# Substitutions in a minibinder against YdaF

A leucine near the start of a helix stands out on the surface of YdaF, a putative ribosomal N-acetyltransferase from Bacillota. The starting design, a 64-residue minibinder, surrounds it with side chains from its first helix and C-terminal loop, while its second helix extends toward nearby strands of the target. All structures and binding effects are computed, not measured.

Target: MLNHIGTQTIITQRLILRKFEIADTQSVFETWMSDPEVQNNYGENACETISETQQILEKWISSYDSNEFYRWSIILKETNRNIGQIAFYLMDSKNQRADVEYCIGQSFWGNGYASEALKALIEYAFRNVGINRVQAFHRSKNILSGKVLQKSGMKYEGTLRQYLIHKDEFDDCIMYAIIRDDWL

Starting design: MTRAERYRELERLLQELYEEFLDEEEEDYDVDDSTPEEEKAFYDRAWELFSEYIDETFDFDDVD

Computed backbone of the complex, before any changes:
């Protein structure tokens, strides 16, 4: 049985992963939620106004009352500003499995922040929640996303043919996963 | 050039290379005469081969 403890603060070498706060709204809007390059790859429309970002954050913040809600603001220690997000967006408690997603604002790409955050969430899943399997996928055309997953310790499992629709075309995705025995 | 700009340029190059790689592999592959299992094996192998190729060709130490 999983130990659902929700979104507890996680500290890494360069990052603080914590619950979103309303005070994050400006940096979230500026860094990634208003950026079409980031949001379209994530499958979302970019926010046109800071009010739209605030409304999204209010919904997420209200969800923290549940111990089964897992969504972190990624804070860069050096600046104390939000640079992205990471979450377990789908949990299967019966089968002890979690699906992870993340994004990092464009100006912060290329610094190893995504893999640093993902490694921390994998540890949290196995050690603190009791999850057995963490999985993620990327569109096959997003090659570097696969390298991030590999760098975090996940293993290739297969091509998911025509798994999602992107810009009115079906795209293949690549599935990666790590199980607790691989991590230990 | 910033690290973020290098990342985007590398991603675009890799995407183009993957598309060209798949086009070449598919040239001799008869999808219409394949079972779903054979088709899956083909694309799984294509991804594995491409991934090995780029690992040998590019440096990913600073990726993400």
């Amino acid at each position: 049985m999983l130990n659902h403890i929700g979104t507890q603060t996680i500290i890494t070498q360069r990052l603080i992963l914590r619950k979103f706060e309303i005070a994050d709204t400006q940096s979230v809007f500026e860094t990634w939620m208003s950026d079409p390059e980031v949001q379209n790859n994530y499958g979302e429309n970019a926010c046109e106004t800071i009010s739209e970002t605030q409304q999204i954050l209010e919904k997420w913040i209200s969800s923290y009352d549940s111990n089964e809600f897992y969504r972190w603001s990624i804070i860069l220690k050096e600046t104390n500003r939000n640079i992205g997000q990471i979450a377990f967006y789908l949990m299967d408690s019966k089968n002890q499995r979690a699906d992870v997603e993340y994004c990092i604002g464009q100006s912060f790409w290329g610094n190893g922040y995504a893999s640093e955050a993902l490694k921390a969430l994998i540890e949290y899943a196995f050690r603190n929640v009791g999850i057995n399997r963490v999985q993620a996928f990327h569109r096959s055309k997003n090659i570097l996303s696969g390298k991030v997953l590999q760098k975090s310790g996940m293993k290739y499992e297969g091509t998911l043919r025509q798994y999602l629709i992107h810009k009115d075309e079906f795209d293949d995705c690549i599935m990666y996963a790590i199980i607790r025995d691989d991590w230990l | 050039m910033t690290r973020a700009e290098r990342y985007r340029e590398l991603e675009r190059l890799l995407q183009e290379l993957y598309e060209e790689f798949l086009d070449e592999e598919e040239e001799d592959y008869d999808v219409d005469d394949s079972t779903p299992e054979e088709e899956k094996a083909f694309y799984d192998r294509a991804w594995e081969l491409f991934s090995e190729y780029i690992d040998e060709t590019f440096d990913f130490d600073d990726v993400d």

That leucine is L144. Residues numbered above 100 belong to the target, and all others to the binder unless stated. Each variant is built on and compared with the reference, the best design so far.

## The edges and center of the site

The first variant changes E to I at position 19 and Y to N at position 43. E19 grazes target K141, and Y43 rests against T159. Binding with these substitutions is predicted to worsen. The variant cannot be placed reliably, so its contacts offer no explanation, and the starting design remains the reference.

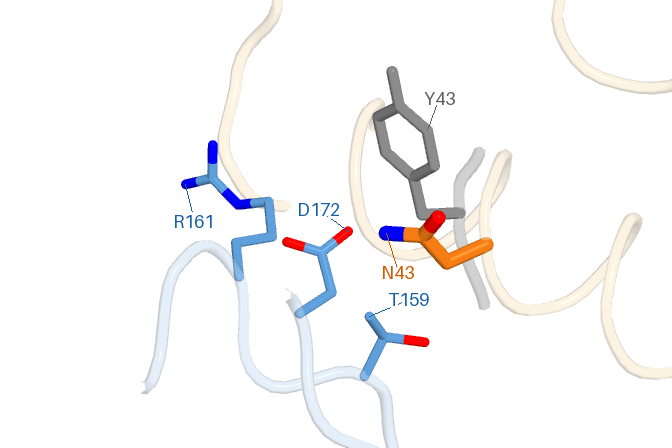
Y to N at position 43, overlaid on the earlier pose near T159 and R161, with the old side chain gray, the new one orange and target residues blue. Here and below, any dashes link polar atoms that lie close in one sampled model; only those that persist from model to model count as bonds in the text.

Next come Y to V at position 7 and D to R at position 64. Y7 lies against target W109 and L144, and D64 hydrogen-bonds with G110, G112 and S115. The variant shows roughly unchanged predicted binding. Its pose is uncertain, making this weak evidence that either residue is dispensable, and it is not adopted.

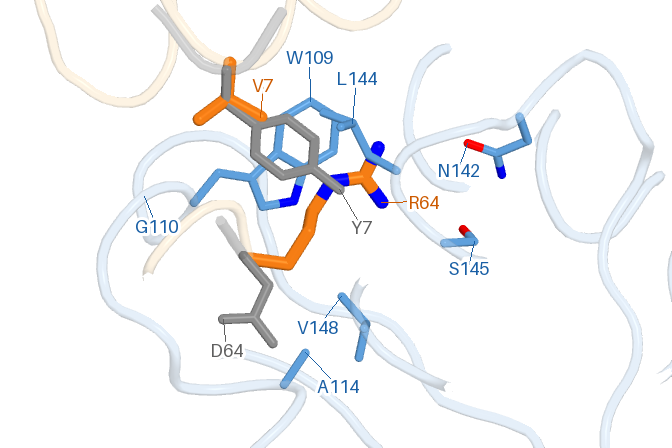
Y to V at position 7 and D to R at position 64, near target W109, G110, A114 and L144.

E to Q at position 11 is paired with S to N at position 51. E11 sits against target N142 and L144 and hydrogen-bonds to the backbone of I143 and L144, while S51 bonds to K147. The pair is a large predicted gain for binding and becomes the reference. Q11 adds a hydrogen bond to the K141 backbone, and N51 reaches Q150 as well as K147. Amides can both donate and accept hydrogen bonds, which may suit both sites, although the two effects cannot be separated.

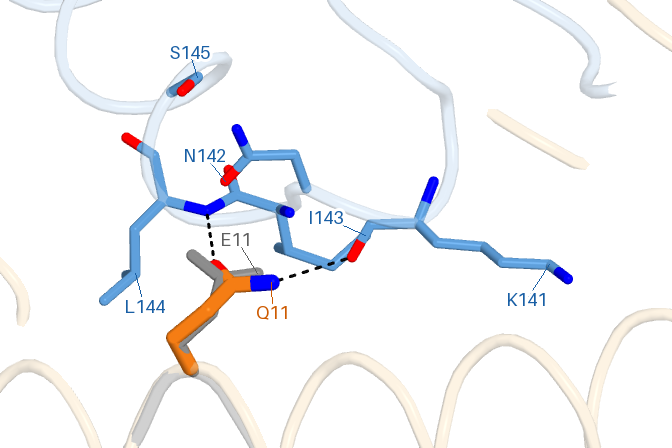
E to Q at position 11, beside target residues K141 to S145.

## The surface around I143

The next variant changes R to N at position 12, which has no lasting target contact, and F to I at position 50, which touches I143. Once these are introduced, the modelled interaction weakens, and the reference stands. I50 still meets I143, but the salt bridge between E19 and K141 disappears. A smaller side chain may cover I143 less well, or asparagine may destabilize the first helix.

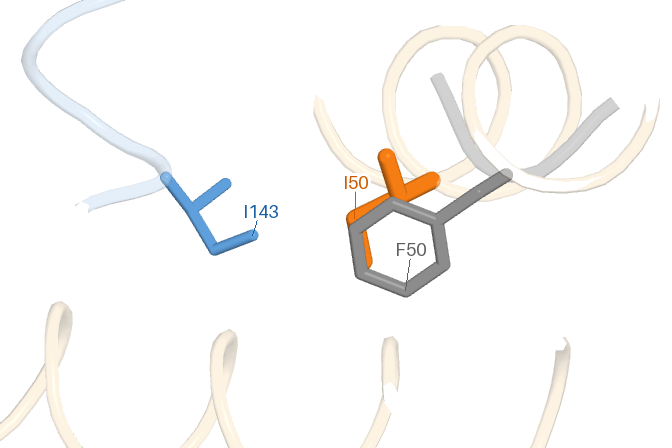
F to I at position 50, beside target I143.

Q to L at position 15 accompanies W to Y at position 47. Q15 leans on target K141, while W47 spans H138, S140, I143, Y156 and I174 and hydrogen-bonds to Y176. Predicted binding with this pair worsens, and both are dropped. L15 keeps its contact, and Y47 bonds to H138 and Y176 but leaves S140 and I143. The salt bridge from E19 is again lost, so a less polar setting for K141 may contribute.

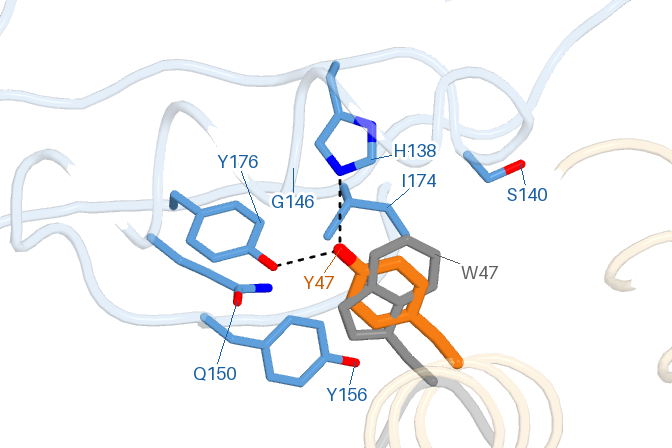
W to Y at position 47, among target H138, Y156, I174 and Y176.

## The first helix and its neighbors

Y to K at position 7 is combined with Q to T at position 11. Y7 bridges target W109 and L144, and Q11 bonds to the backbone around L144. The variant shows poorer predicted binding and is set aside. K7 retains only W109, and T11 merely brushes L144. Threonine is probably too short to reach the backbone, and both substitutions reduce the cover over the leucine.

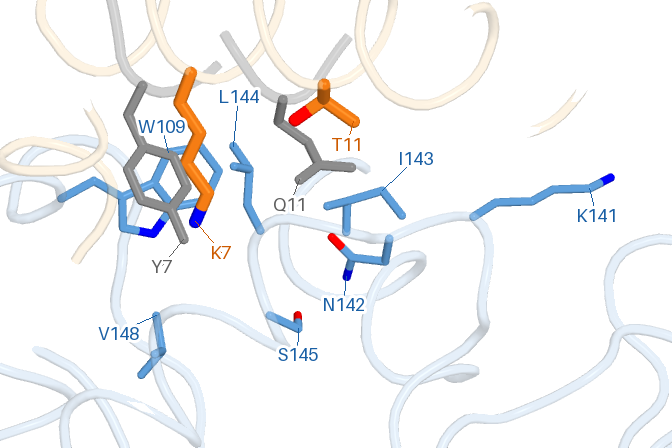
Y to K at position 7 and Q to T at position 11, near target W109 and K141 to S145.

The following variant changes R to K at positions 3 and 8. R3 hydrogen-bonds to target N111, while R8 bonds to Q106 and lies against W109. The double substitution is a predicted gain for binding and is carried forward. K3 only skims W109 through N111, whereas K8 keeps the Q106 bond and forms a salt bridge with target E37. That charge pair is a plausible contributor, though neither substitution is tested alone.

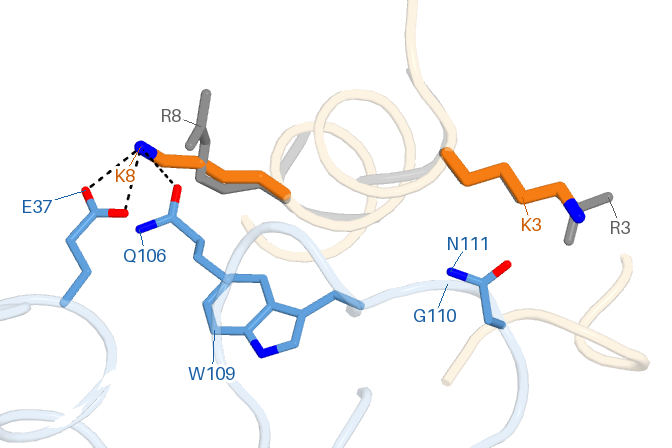
R to K at positions 3 and 8, near target E37, Q106, W109 and N111.

On the second helix, F to W at position 50 joins D to E at position 55. F50 contacts target I143, and D55 pairs with K147. Once both are introduced, the predicted interaction persists about as before, and the reference is kept. W50 and E55 have the same partners as their predecessors, suggesting that extra size is tolerated when the ring and the charge are preserved.

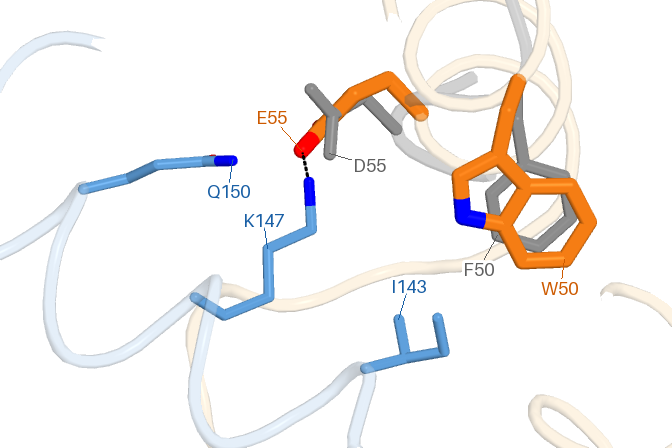
F to W at position 50 and D to E at position 55, beside target I143 and K147.

Y to R at position 7 is tested with E to M at position 19. Y7 touches target W109, G110 and L144, and E19 forms a salt bridge with K141. Binding with these substitutions is expected to worsen, so neither is retained. R7 loses G110, M19 touches K141 without balancing its charge, and N51 loses its bond to Q150. The missing salt bridge or a charge beside the leucine could be responsible.

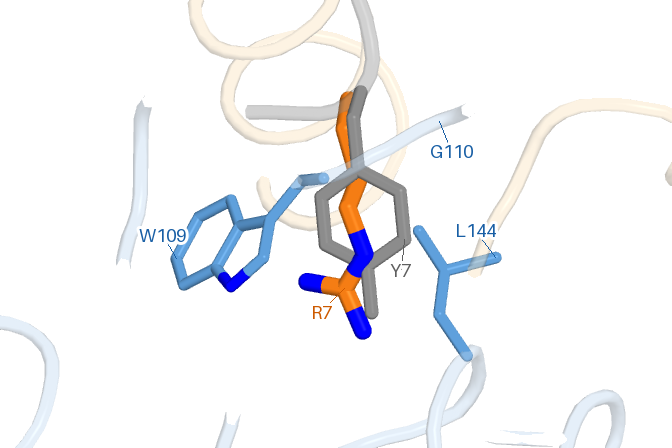
Y to R at position 7, near target W109, G110 and L144.

## The two sides of L144

In the C-terminal loop, the substitutions are F to P at position 60 and V to L at position 63. F60 covers target L144 and K147, and V63 also meets L144. The variant shows poorer modelled binding and is discarded. L63 reaches both target residues, but P60 holds no stable contact, and the backbone bonds of D64 shift. Proline probably removes useful nonpolar surface and reshapes the loop.

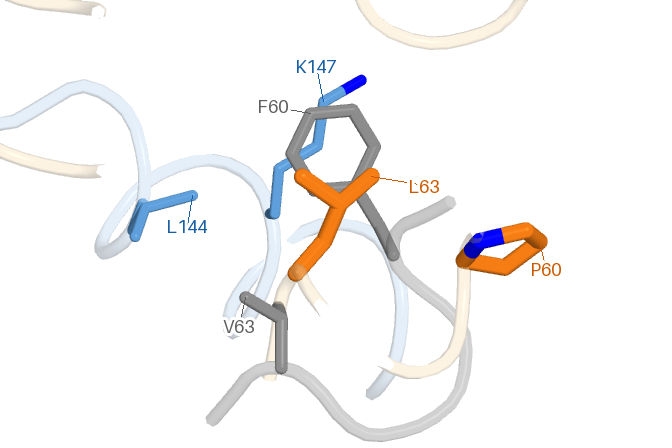
F to P at position 60 and V to L at position 63, beside target L144 and K147.

Another variant changes Y to I at position 7 and D to E at position 61. Y7 lies across target W109, G110 and L144, and the backbone of D61 bonds to K151. The pair is predicted to be about binding-neutral, leaving the reference in place. I7 touches only W109, and E61 preserves the backbone bond, which needs no particular side chain. Position 7 may need nonpolar character more than an aromatic ring.

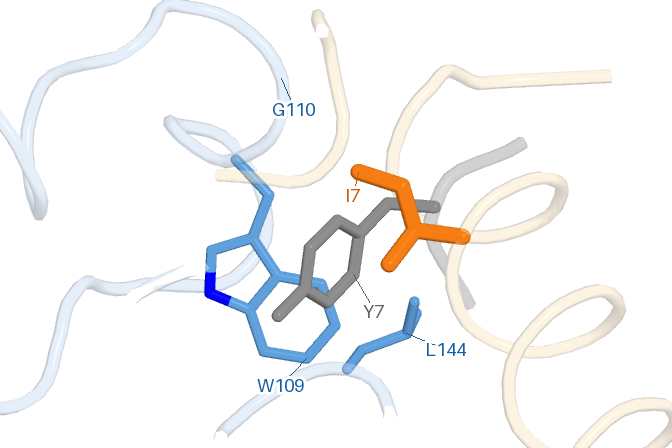
Y to I at position 7, near target W109, G110 and L144.

## The target strands and the central backbone

E to K at position 26 is paired with W to H at position 47. E26 has no persistent target contact, while W47 touches H138, S140, I143, Y156 and I174 and bonds to Y176. Once these are introduced, the predicted interaction strengthens, and the variant becomes the reference. H47 keeps only the Y156 contact and the Y176 bond, and K26 stays off the interface. The contacts do not explain the gain, which could reflect an easier fit for the compact ring or the binder's reduced negative charge.

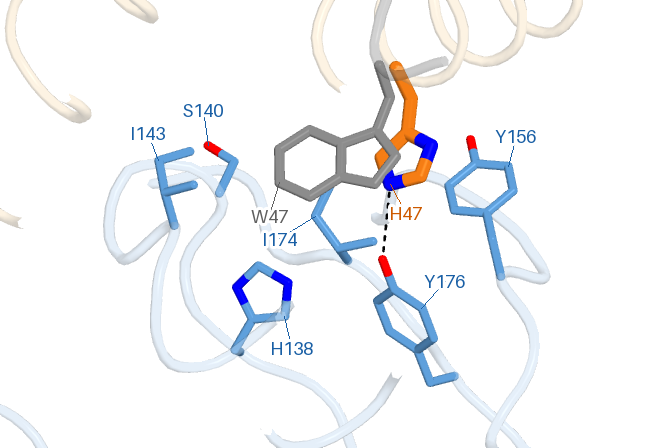
W to H at position 47, among target H138, I143, Y156 and Y176.

H to E at position 47 is then combined with F to P at position 60. H47 engages target Y156 and Y176, and F60 covers L144 and K147. Computed binding with this pair worsens, and it is not kept. E47 touches Y156 and I174 but loses the Y176 bond. P60 again leaves the target and D64 loses contacts, so the proline alone might account for the decline.

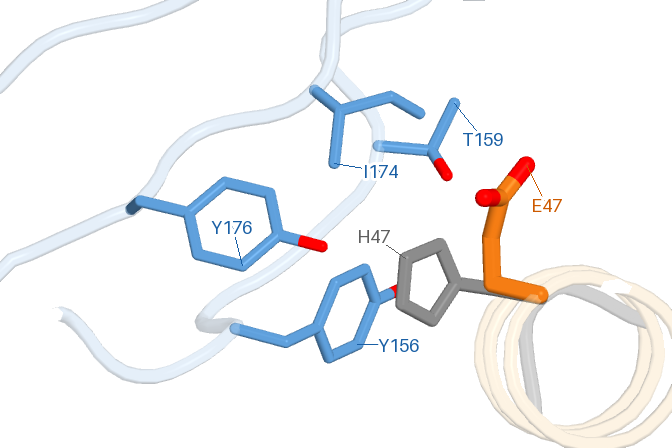
H to E at position 47, near target Y156, I174 and Y176.

The next substitutions are Y to N at position 7 and Q to T at position 11. Y7 spans target W109, G110 and L144, and Q11 bonds to the backbone of K141, I143 and L144. The variant shows poorer predicted binding and is dropped. N7 touches only L144, and T11 again makes no backbone bonds. Both variants containing T11 decline, which points toward those bonds, but both also lose Y7.

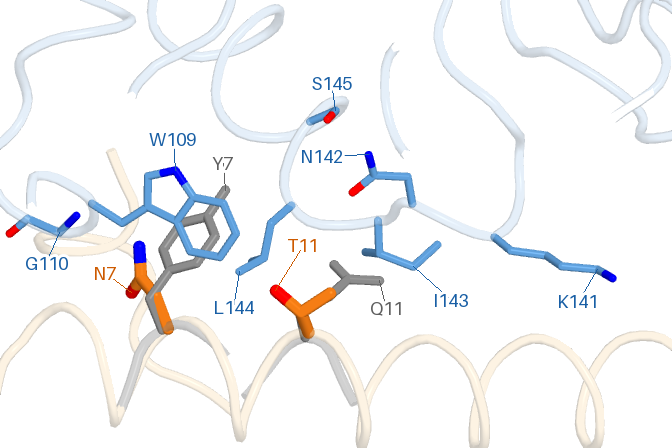
Y to N at position 7 and Q to T at position 11, near target W109 and K141 to S145.

H to R at position 47 accompanies D to N at position 61. H47 rests on target Y156 and bonds to Y176, while D61 only grazes K151 in this reference. The pair is a large predicted loss for binding and is rejected. R47 trades the Y176 bond for one to the S140 backbone, and the backbone of N61 bonds to K151. Y18 loses S140 and K141, suggesting that arginine crowds it, and removing an acid near K151 may add to the cost.

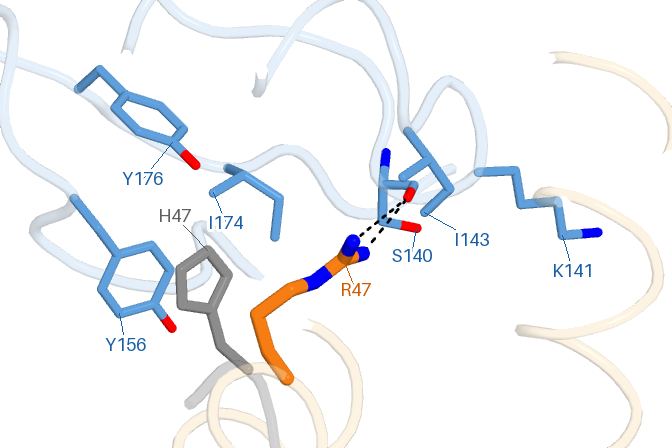
H to R at position 47, near target S140, Y156, I174 and Y176.

## Polar partners around the rim

L to F at position 10 is paired with D to V at position 44. L10 contacts target L144, and D44 hydrogen-bonds to Y156. Once both are introduced, the modelled interaction weakens, and the reference stands. F10 and V44 keep the same neighbors, but valine cannot supply the hydrogen bond. That loss is a likely cause, although the bulk of F10 may also matter.

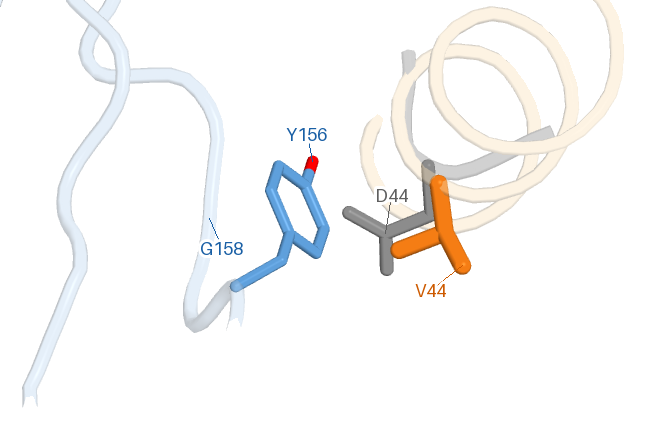
D to V at position 44, beside target Y156 and G158.

K to I at position 8 comes with E to M at position 39. K8 pairs with target E37 and bonds to Q106, while E39 pairs with target R161. Predicted binding with these substitutions roughly holds, and the reference is unchanged. I8 lies against Q106 and W109, and M39 against R161, with neither salt bridge remaining. Nonpolar contact may compensate, so the earlier gain with K8 need not have come from its charge.

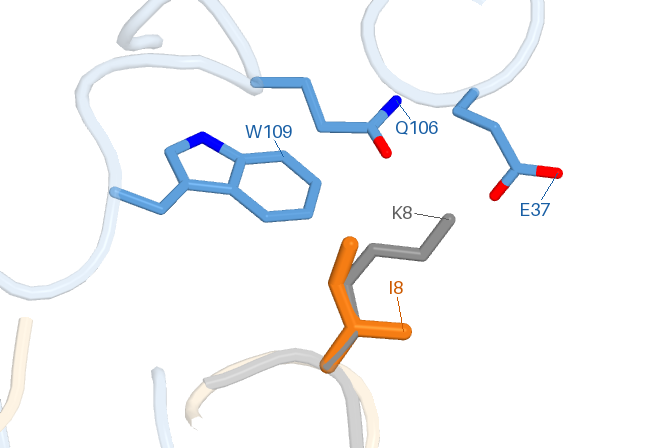
K to I at position 8, near target E37, Q106 and W109.

I to V at position 54 is combined with D to Y at position 55. I54 lies along target K147, and D55 forms a salt bridge with it. The variant shows much poorer predicted binding and is not adopted. V54 loses contact, while Y55 touches K147 and bonds to Q150. The lysine loses both a nonpolar neighbor and its countercharge, which the new hydrogen bond apparently cannot replace.

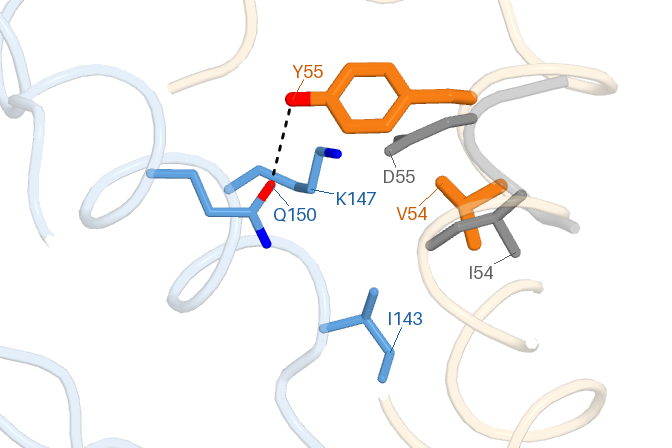
I to V at position 54 and D to Y at position 55, near target K147 and Q150.

## The interface as a whole

The best design carries K3, K8, Q11, K26, H47 and N51. Its predicted binding is far better than that of the starting design, and its interface is modelled with confidence.

Final design: MTKAERYKELQRLLQELYEEFLDEEKEDYDVDDSTPEEEKAFYDRAHELFNEYIDETFDFDDVD

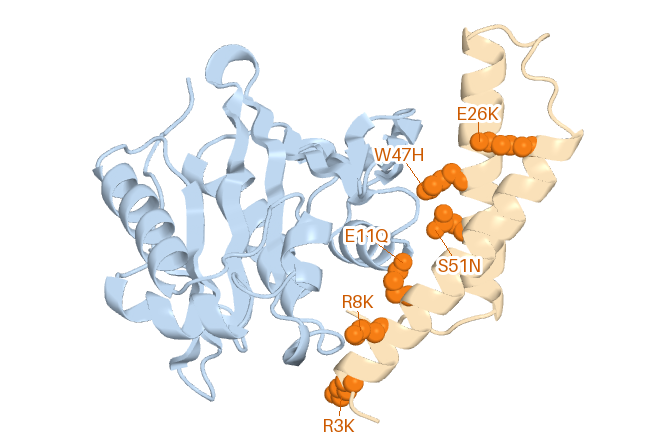
The final complex, with the target pale blue, the binder pale orange and side chains that differ from the start as orange spheres.

Because the substitutions come in pairs, preferences at single positions are inferences. The predictions favor nonpolar cover for target L144 and I143, supplied by Y7, L10, L14, Y18, F50, F60 and V63. Isoleucine appears tolerated at position 7, as does tryptophan at position 50. Beside this patch, they favor glutamine at position 11, long enough to bond to the target backbone, while D64 ties the binder's tail to G110 through S115.

Target K147 appears best served by isoleucine at position 54, an acid at position 55 and an amide at position 51 that also reaches Q150. The predictions further favor an acid at position 19 for K141, a hydrogen-bonding side chain at position 44 for Y156, and histidine at position 47 against Y156 and Y176. The outer salt bridges from positions 8 and 39 seem replaceable.

The predictions disfavor variants with a basic or small polar residue at position 7, threonine at position 11, arginine at position 47 or proline at position 60, and above all they caution against stripping K147 of its nonpolar and acidic partners together.